Q: The target is a restriction system protein Mrr-like N-terminal domain-containing protein from candidate division MSBL1, possibly a single domain: MHVASPNEYKEFRNTIKEVLSSAEEPMTWTEIKKKAKLKQKVPNNVWVRKMEKDIGLVRERSPKGTIWRLE

The starting antibody Fv, numbered sequentially along each chain, is: VH: EVQLVESGGGLVQPGGSLRLSCAASGFTISSEFLHWVRQAPGKGLEWIGEIFALSGVTNVHEKFKDRFTISVDKAKNSAYLQMNSLRAEDTAVYYCTRPRQRGRRGPRAAVWGQGTLVTVSS VL: DIQLTQSPSSLSASVGDRVTITCRASESVYKYGINLLQWYQQKPGKAPKLLIYAASKLESGVPSRFSGSGSGTDFTLTISSLQPEDFATYYCQQKGLEYTFGQGTKLEIK

Modelled complex:
Amino acid sequence: MHVASPNEYKEFRNTIKEVLSSAEEPMTWTEIKKKAKLKQKVPNNVWVRKMEKDIGLVRERSPKGTIWRLE
Amino acid sequence: EVQLVESGGGLVQPGGSLRLSCAASGFTISSEFLHWVRQAPGKGLEWIGEIFALSGVTNVHEKFKDRFTISVDKAKNSAYLQMNSLRAEDTAVYYCTRPRQRGRRGPRAAVWGQGTLVTVSS
Amino acid sequence: DIQLTQSPSSLSASVGDRVTITCRASESVYKYGINLLQWYQQKPGKAPKLLIYAASKLESGVPSRFSGSGSGTDFTLTISSLQPEDFATYYCQQKGLEYTFGQGTKLEIK
């Protein structure tokens, strides 16, 4: 089980915040993965739960799939 | 109208403490980051730290962690900077800011207060 | 910490000039497909004003004569035709683990 350092998570979190803040529309994980050049197929659920509290991440259903946005 | 107003600045002796306030109006801080940034006279900008008001989670620059604390009071729609063990080099204008963000209702522009002056002198 | 060095530290220019200001980061601020770099304008006695975010995106209400470019470690703010209200100090800022500002570039009227 990989346990990320606090700095590793904080860098990812801050980047996700900036990506979503800079987008013209809410983004799916697939769109985020392509933009951020991430190799993982699915989001890190530990980090997703933490970002919900730390940056106000919201995931919700849409016609193009689950989208990510900020509060 | 969206505003941030800093207060609590003034003259303080070395070794003293001071609490700065940042009152928000025209929006609710509960889903916002708030940052503290300072600027010594004639000098550049220096980031102190941030807080996400919903959770109260902070990120404070290592330089300040042992002396400065950031907090919020959501009921008062305000953020605070507690400064302890003050030194002459802490003399600066202290700004509170809400960074640019995009949320459910679209983009929210960056907002800065006008700043409050802290002078640390004998 | 990532150090940001701006060049020049100051410059004089005339209304109508094209002005470029550079910001160099001590390590890349390009993370996960985005440049974590912003530009601010500050006039004497006033709070800073955000001009550019994500290296190249214009903040709402900022005139189109301002533009940002660059990636990784080297970034440029350009003012295409200088106006009287553009005389100010300009700062770059990176948004990594801890946020840092460049030392500033003072733009004065010639």
């Amino acid at each position: 089980m990989h346990v990320a350092s606090p700095n590793e998570y904080k860098e990812f979190r801050n980047t996700i915040k900036e990506v979503l803040s800079s987008a013209e529309e809410p983004m799916t994980w697939t769109e985020i993965k392509k933009k951020a050049k991430l190799k993982q197929k699915v989001p890190n659920n530990v980090w997703v739960r933490k970002m919900e509290k730390d940056i106000g991440l919201v995931r919700e259903r849409s016609p193009k799939g689950t989208i990510w946005r900020l509060e | 109208e969206v505003q941030l107003v800093e207060s609590g600045g003034g003259l303080v002796q070395p070794g003293g403490s001071l609490r700065l306030s940042c009152a928000a109006s025209g929006f609710t801080i509960s889903s916002e980051f708030l940052h503290w940034v300072r600027q010594a006279p004639g000098k550049g900008l220096e980031w102190i730290g941030e807080i996400f008001a919903l959770s109260g989670v902070t990120n404070v620059h290592e330089k300040f962690k042992d002396r400065f604390t950031i907090s919020v009071d959501k009921a008062k729609n305000s953020a605070y900077l507690q400064m302890n063990s003050l030194r002459a080099e802490d003399t600066a204008v202290y700004y509170c800011t809400r960074p640019r963000q995009r949320g459910r209702r679209g983009p929210r522009a960056a907002v800065w207060g006008q700043g409050t002056l802290v002078t640390v002198s004998s | 910490d990532i150090q940001l060095t701006q060049s020049p530290s100051s410059l004089s220019a005339s209304v109508g000039d094209r002005v470029t200001i550079t910001c160099r980061a001590s390590e890349s601020v390009y993370k996960y497909g985005i440049n974590l770099l912003q530009w601010y304008q500050q006039k004497p006695g006033k709070a800073p004003k955000l001009l550019i975010y994500a290296a190249s995106k214009l903040e709402s209400g900022v005139p189109s004569r301002f533009s940002g470019s660059g990636s990784g470690t080297d970034f440029t703010l350009t003012i295409s035709s200088l106006q009287p209200e553009d005389f100010a100090t300009y700062y770059c800022q990176q948004k990594g683990l801890e946020y840092t500002f460049g030392q500033g570039t003072k733009l004065e009227i010639k």

How does it sit?

A: All structures and binding effects here are computed estimates, untested by experiment. VH Phe33 and Phe52 rest on target Ile55, VH Glu50 pairs with target Lys17, and CDR-H3 reaches target Ser21, Glu24 and the C-terminus. VL covers the target helix around Glu11, Asn14 and Glu18. This design is the first reference.

Q: What do VH Pro99Arg and Pro107Lys do to binding?

A: Predicted binding improves, and this variant becomes the reference. Neither proline makes steady contact. VH Arg99 forms a salt bridge with target Glu18 and hydrogen bonds to Ser21 and the Lys17 backbone. VH Lys107 finds no steady partner, so the arginine probably drives the gain.

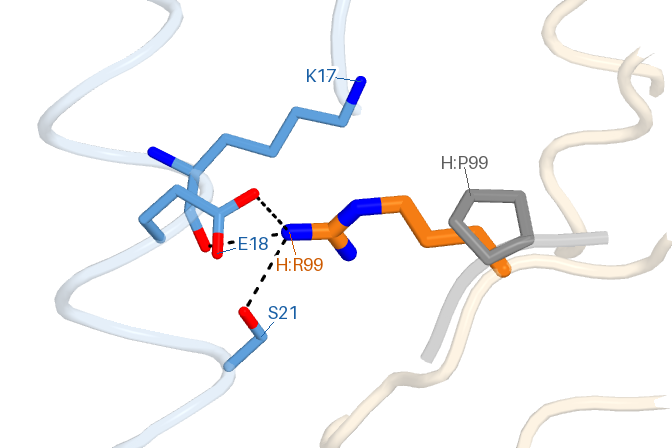
VH Pro99Arg near target Lys17, Glu18 and Ser21, with the old side chain gray, the new orange and target residues blue. Each close-up shows one of several predicted models, with close polar atoms joined by dashes; a bond that most other predictions lack is treated as absent in the text.

Q: True or false: VH Arg102Thr with Arg104Glu strengthens binding.

A: False; predicted binding is far weaker. VH 102 loses hydrogen bonds to the target backbone at Ala23 and Glu24, VH 104 loses salt bridges to target Glu60 and Glu71, and the pose shifts. Glutamate plausibly suits those acidic neighbors poorly.

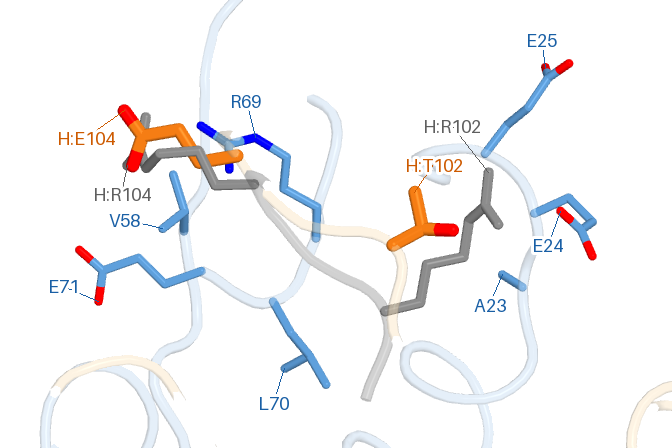
VH Arg102Thr and Arg104Glu near target Glu24, Arg69 and Glu71.

Q: Do VH Phe33His and Arg104His with VL Leu97Ser enhance affinity?

A: No, predicted affinity falls sharply. The original residues touch target Ile55, Glu71 and Lys10, respectively, among others. The variant cannot be placed reliably, so contacts cannot apportion the loss.

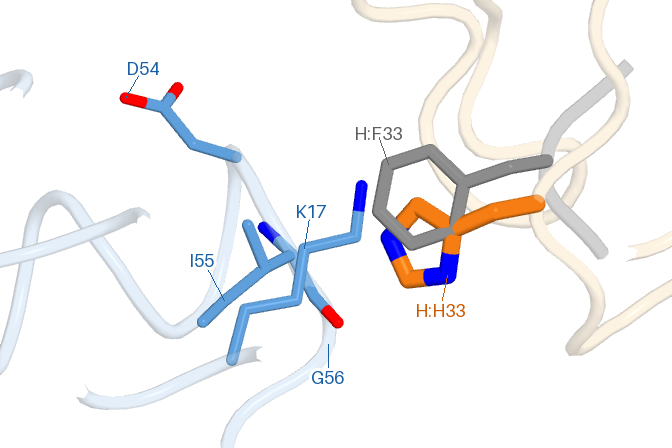
VH Phe33His near target Lys17 and Ile55.

Q: What follows from VH Phe52Leu with Gly103Ala?

A: Much weaker predicted binding. VH Phe52 in CDR-H2 spans target Lys53 through Gly56, whereas leucine covers only Ile55. VH 103 hardly reaches the target either way, which points to the loss of the broad aromatic face.

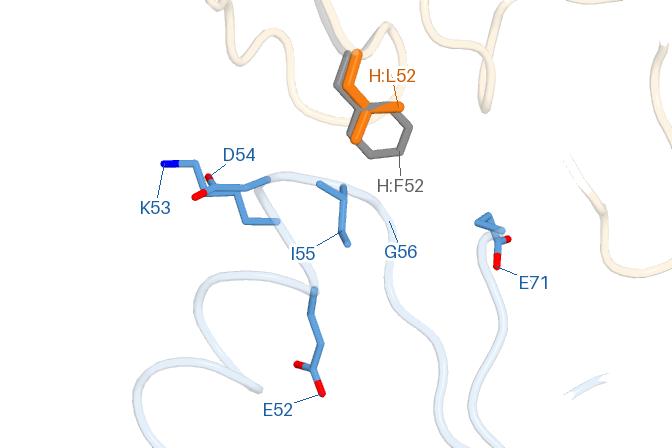
VH Phe52Leu near target Lys53 through Gly56.

Q: True or false: VH Arg99Pro with Gly103Pro improves binding.

A: False; it is predicted to weaken. Restoring VH Pro99 removes the links to target Lys17, Glu18 and Ser21, supporting the arginine's value. VH Pro103 makes no lasting contact and may also constrain the loop.

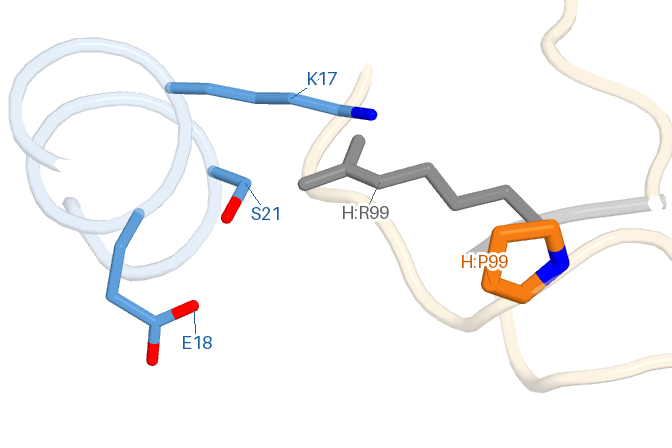
VH Arg99Pro near target Lys17, Glu18 and Ser21.

Q: Does VH Ser31Val with VL Tyr99Asp beat the reference?

A: No, modeled affinity is diminished. VH 31 still lies against target Glu71, but VL Asp99 loses the tyrosine's hydrogen bond to target Lys17. Despite its complementary charge, aspartate may be too short to fill that space.

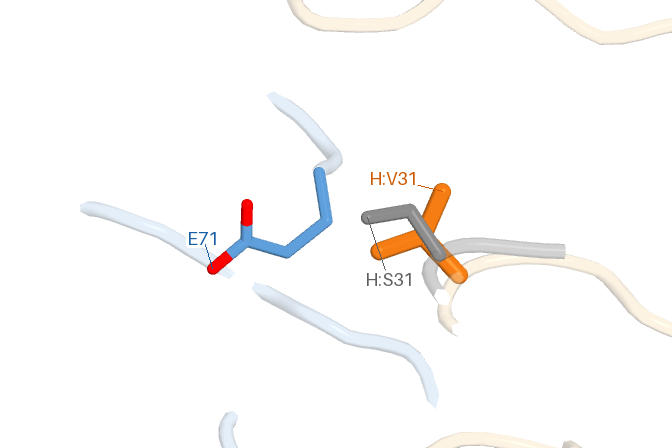
VH Ser31Val near target Glu71.

Q: Summarize the effect of VH Val57Ile with Arg102Gly.

A: Predicted binding is about the same, so the reference stays. VH Ile57 sits more fully against target Asp54. VH Gly102 gives up the arginine's contacts, but it and VH Gly103 form backbone hydrogen bonds with target Leu20, Ser21, Ala23 and Leu70, which may compensate.

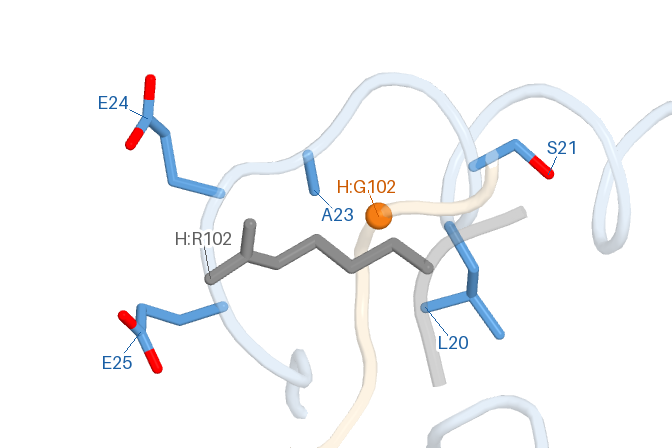
VH Arg102Gly near target Ser21, Ala23 and Glu24.

Q: True or false: VL Gly33Ser with Gly96Lys strengthens binding.

A: True, predicted binding improves, and both mutations join the reference. VL Ser33 settles against target Ala36 and Lys37, a region glycine only grazes. In CDR-L3, VL Lys96 keeps the backbone hydrogen bond to target Asn14 and adds a salt bridge to Glu11. These gains apparently outweigh a lost bridge between VL Lys95 and target Glu18.

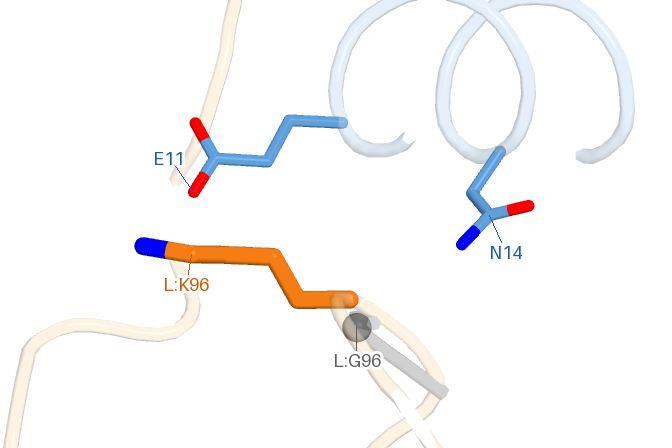
VL Gly96Lys near target Glu11 and Asn14.

Q: Do VH Leu54Arg and Gly103Leu with VL Lys31Glu raise affinity?

A: No, computed affinity is far lower. VH Arg54 gains a salt bridge to target Glu71, and VH Leu103 reaches target Glu25. However, VL Glu31 replaces attraction to target Glu11 with like-charge repulsion, a likely cost, though the variant does not isolate it.

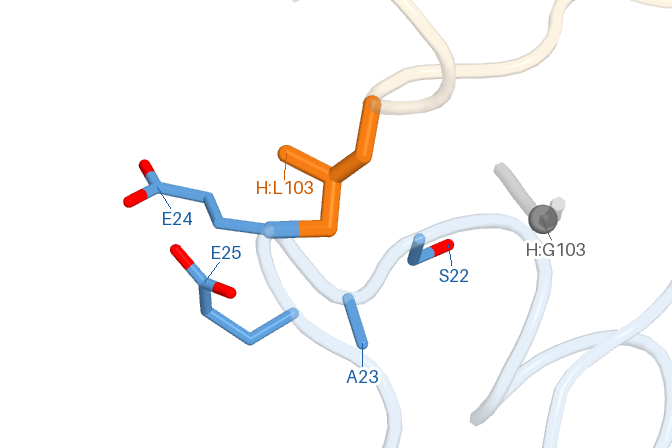
VH Gly103Leu near target Glu24 and Glu25, with the old binder laid onto the new pose.

Q: How do VL Tyr32Asn and Ile34Thr affect binding?

A: They reduce it in the prediction. VL Tyr32 nestles among target Phe12, Thr15, Ala36 and Leu38, and asparagine loses Phe12. VL Thr34 only skims target Thr15 and Val19, where isoleucine packs. This largely nonpolar patch seems to prefer larger, more hydrophobic partners.

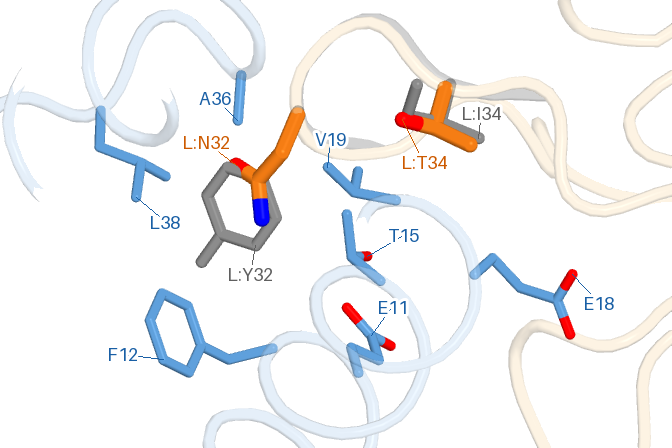
VL Tyr32Asn and Ile34Thr near target Phe12, Thr15 and Val19.

Q: True or false: VH Arg108Tyr with VL Lys96Arg tightens binding.

A: False; modeled binding gets much weaker. VL Arg96 retains the lysine's contacts, while VH Tyr108 loses the hydrogen bond to the backbone of target Glu71. That suggests the VH mutation is the costlier one.

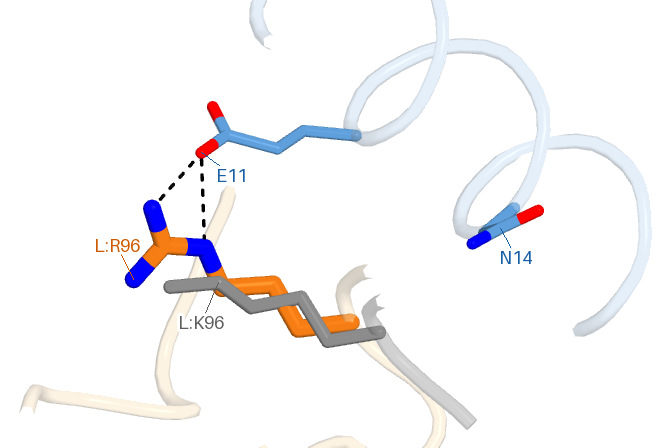
VL Lys96Arg near target Glu11 and Asn14.

Q: Does VH Phe52Ile with Arg108Thr show enhanced affinity?

A: No, predicted affinity is greatly diminished. VH Ile52 touches target Asp54 and Ile55 but loses Gly56 and Glu71, and VH Thr108 drops the bond to the target Glu71 backbone. Both losses echo earlier variants, and either could matter.

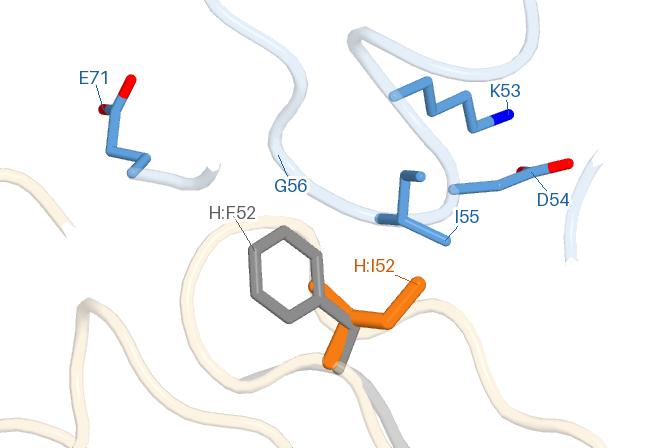
VH Phe52Ile near target Ile55, Gly56 and Glu71.

Q: What is the consequence of VH Arg99His with VL Ser33Asn?

A: Reduced predicted binding. VL Asn33 keeps its packing and adds a hydrogen bond to the target Lys35 backbone. VH His99, shorter than arginine and mostly uncharged, loses target Glu18 and Ser21, which probably outweighs that gain.

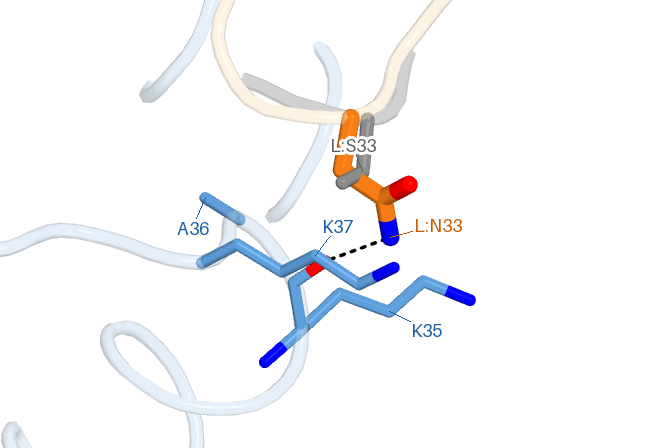
VL Ser33Asn near target Lys35, Ala36 and Lys37.

Q: True or false: VL Lys31Gln with Tyr99Phe strengthens binding.

A: False; predicted binding is essentially unchanged, and the reference stays. VL Gln31 trades the salt bridge with target Glu11 for contact with Thr15. VL Phe99 loses its hydrogen bonds but still rests on target Asn14. Given the earlier acidic substitutions, avoiding repulsion at VL 31 and keeping a ring at VL 99 may matter more than those polar bonds.

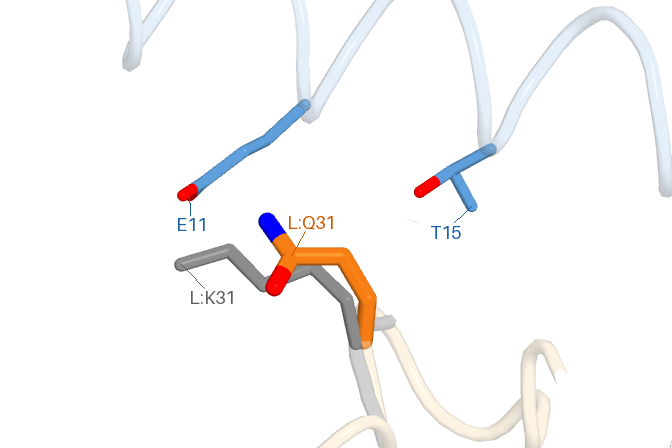
VL Lys31Gln near target Glu11 and Thr15.

Q: Do VH Phe33Leu and Ser55Arg with VL Tyr32Lys improve on the reference?

A: No, expected binding is far weaker. The variant removes rings lying on target Ile55 and Phe12, plus a serine bonded to the target Lys53 backbone. No dependable pose emerges, so the cause stays uncertain.

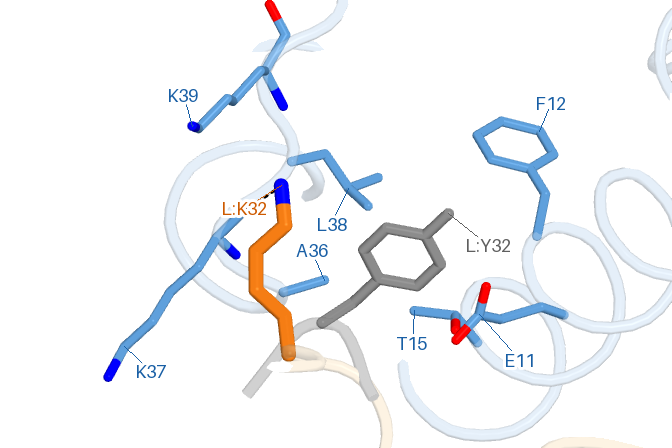
VL Tyr32Lys near target Phe12, Thr15 and Leu38.

Q: Summarize the effect of VH Phe33Ser and Phe52Leu with VL Lys31Arg.

A: Predicted binding drops steeply, again without a trustworthy pose. VL 31 keeps its positive charge, so losing both VH rings around target Ile55 is the likelier explanation.

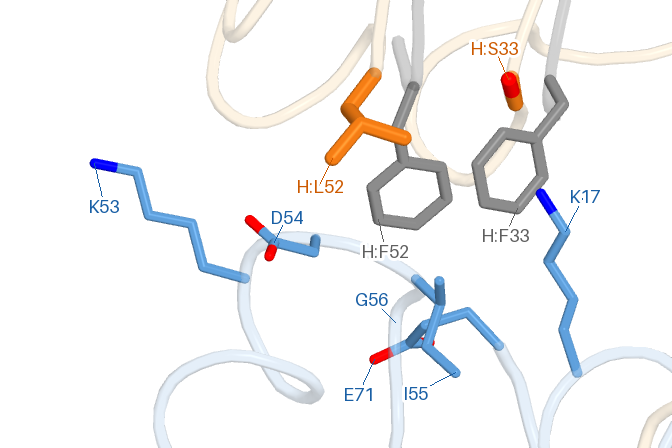
VH Phe33Ser and Phe52Leu near target Lys17 and Ile55, with the variant laid onto the earlier design's pose.

Q: True or false: VH Ser31Gly with VL Lys95Arg improves binding.

A: False; modeled binding is comparable, and neither mutation is kept. VH Gly31 loosens contact with target Glu71. VL 95 goes from brushing target Asn14 to sitting near the like-charged Lys17. A new salt bridge from VH Arg105 to target Glu71 may offset both.

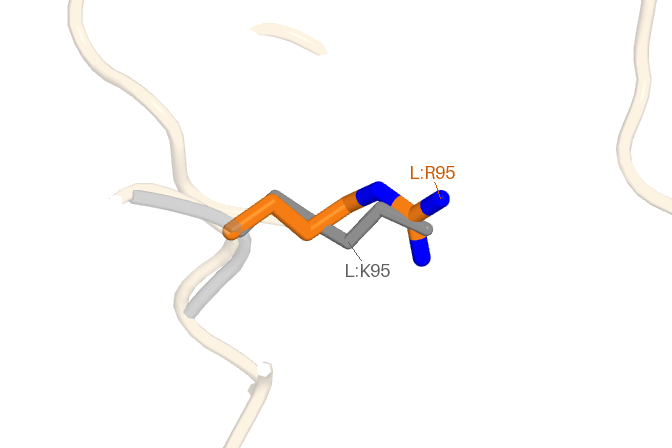
VL Lys95Arg, with no target residue close enough to draw.

Q: Do VH Ser31Asn and Arg104Lys with VL Tyr30Lys enhance affinity?

A: Yes, predicted affinity is enhanced, and all three carry forward. The contacts do not clearly explain why. VH Asn31 still meets target Glu71, VL 30 has no steady contact before or after, and VH Lys104 loses the salt bridges to target Glu60 and Glu71. New hydrogen bonds from VL Ser33 to the target backbone at Lys35 and Ala36 may contribute.

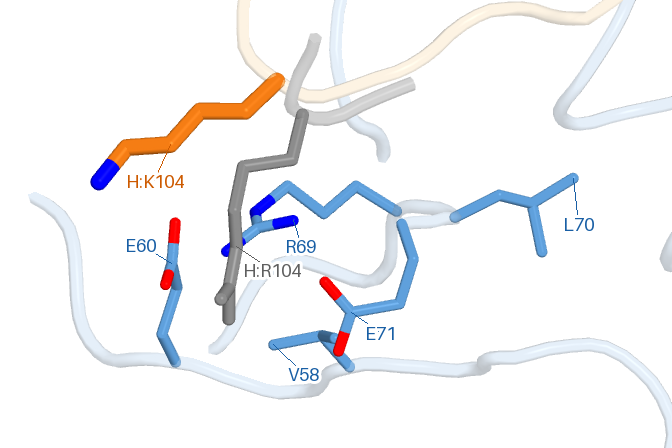
VH Arg104Lys near target Glu60, Arg69 and Glu71.

Q: Which design is best overall?

A: It combines VH Ser31Asn, Pro99Arg, Arg104Lys and Pro107Lys with VL Tyr30Lys, Gly33Ser and Gly96Lys. Its interface is confidently modeled, and its predicted binding is far better than the start's: VH: EVQLVESGGGLVQPGGSLRLSCAASGFTISNEFLHWVRQAPGKGLEWIGEIFALSGVTNVHEKFKDRFTISVDKAKNSAYLQMNSLRAEDTAVYYCTRRRQRGKRGKRAAVWGQGTLVTVSS VL: DIQLTQSPSSLSASVGDRVTITCRASESVKKYSINLLQWYQQKPGKAPKLLIYAASKLESGVPSRFSGSGSGTDFTLTISSLQPEDFATYYCQQKKLEYTFGQGTKLEIK

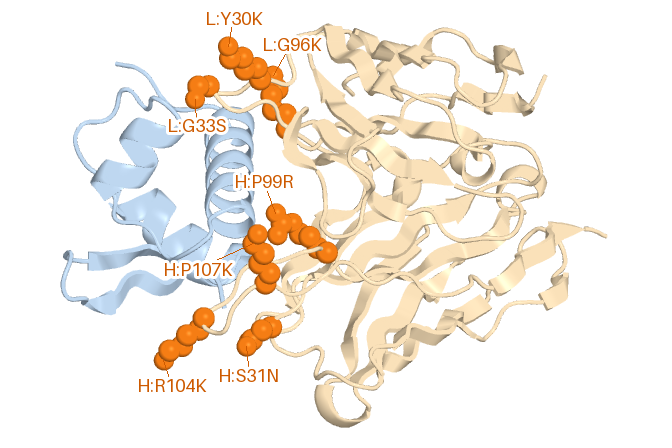
The final complex, with the target pale blue, the binder pale orange and side chains that differ from the start as orange spheres.

Q: What does this target want from a binder?

A: The predictions favor aromatic packing surrounded by well-placed charges, though mutations come in groups, so individual roles are inferred. VH Phe33 and Phe52 cover target Ile55, while VL Tyr32 and Ile34 cover the target patch around Phe12, Thr15 and Val19. VH Arg99 suits the target helix near Glu18 and Ser21, VH Arg108 holds the target's C-terminal backbone, and VL Lys96 pairs with target Glu11. Small, polar VL Ser33 fits beside target Ala36.

The models disfavor replacing those rings, removing either arginine, or placing acidic residues at VH 104, VL 31 or VL 99. They tolerate glycine at VH 102, glutamine at VL 31 and phenylalanine at VL 99, so not every polar contact needs preserving.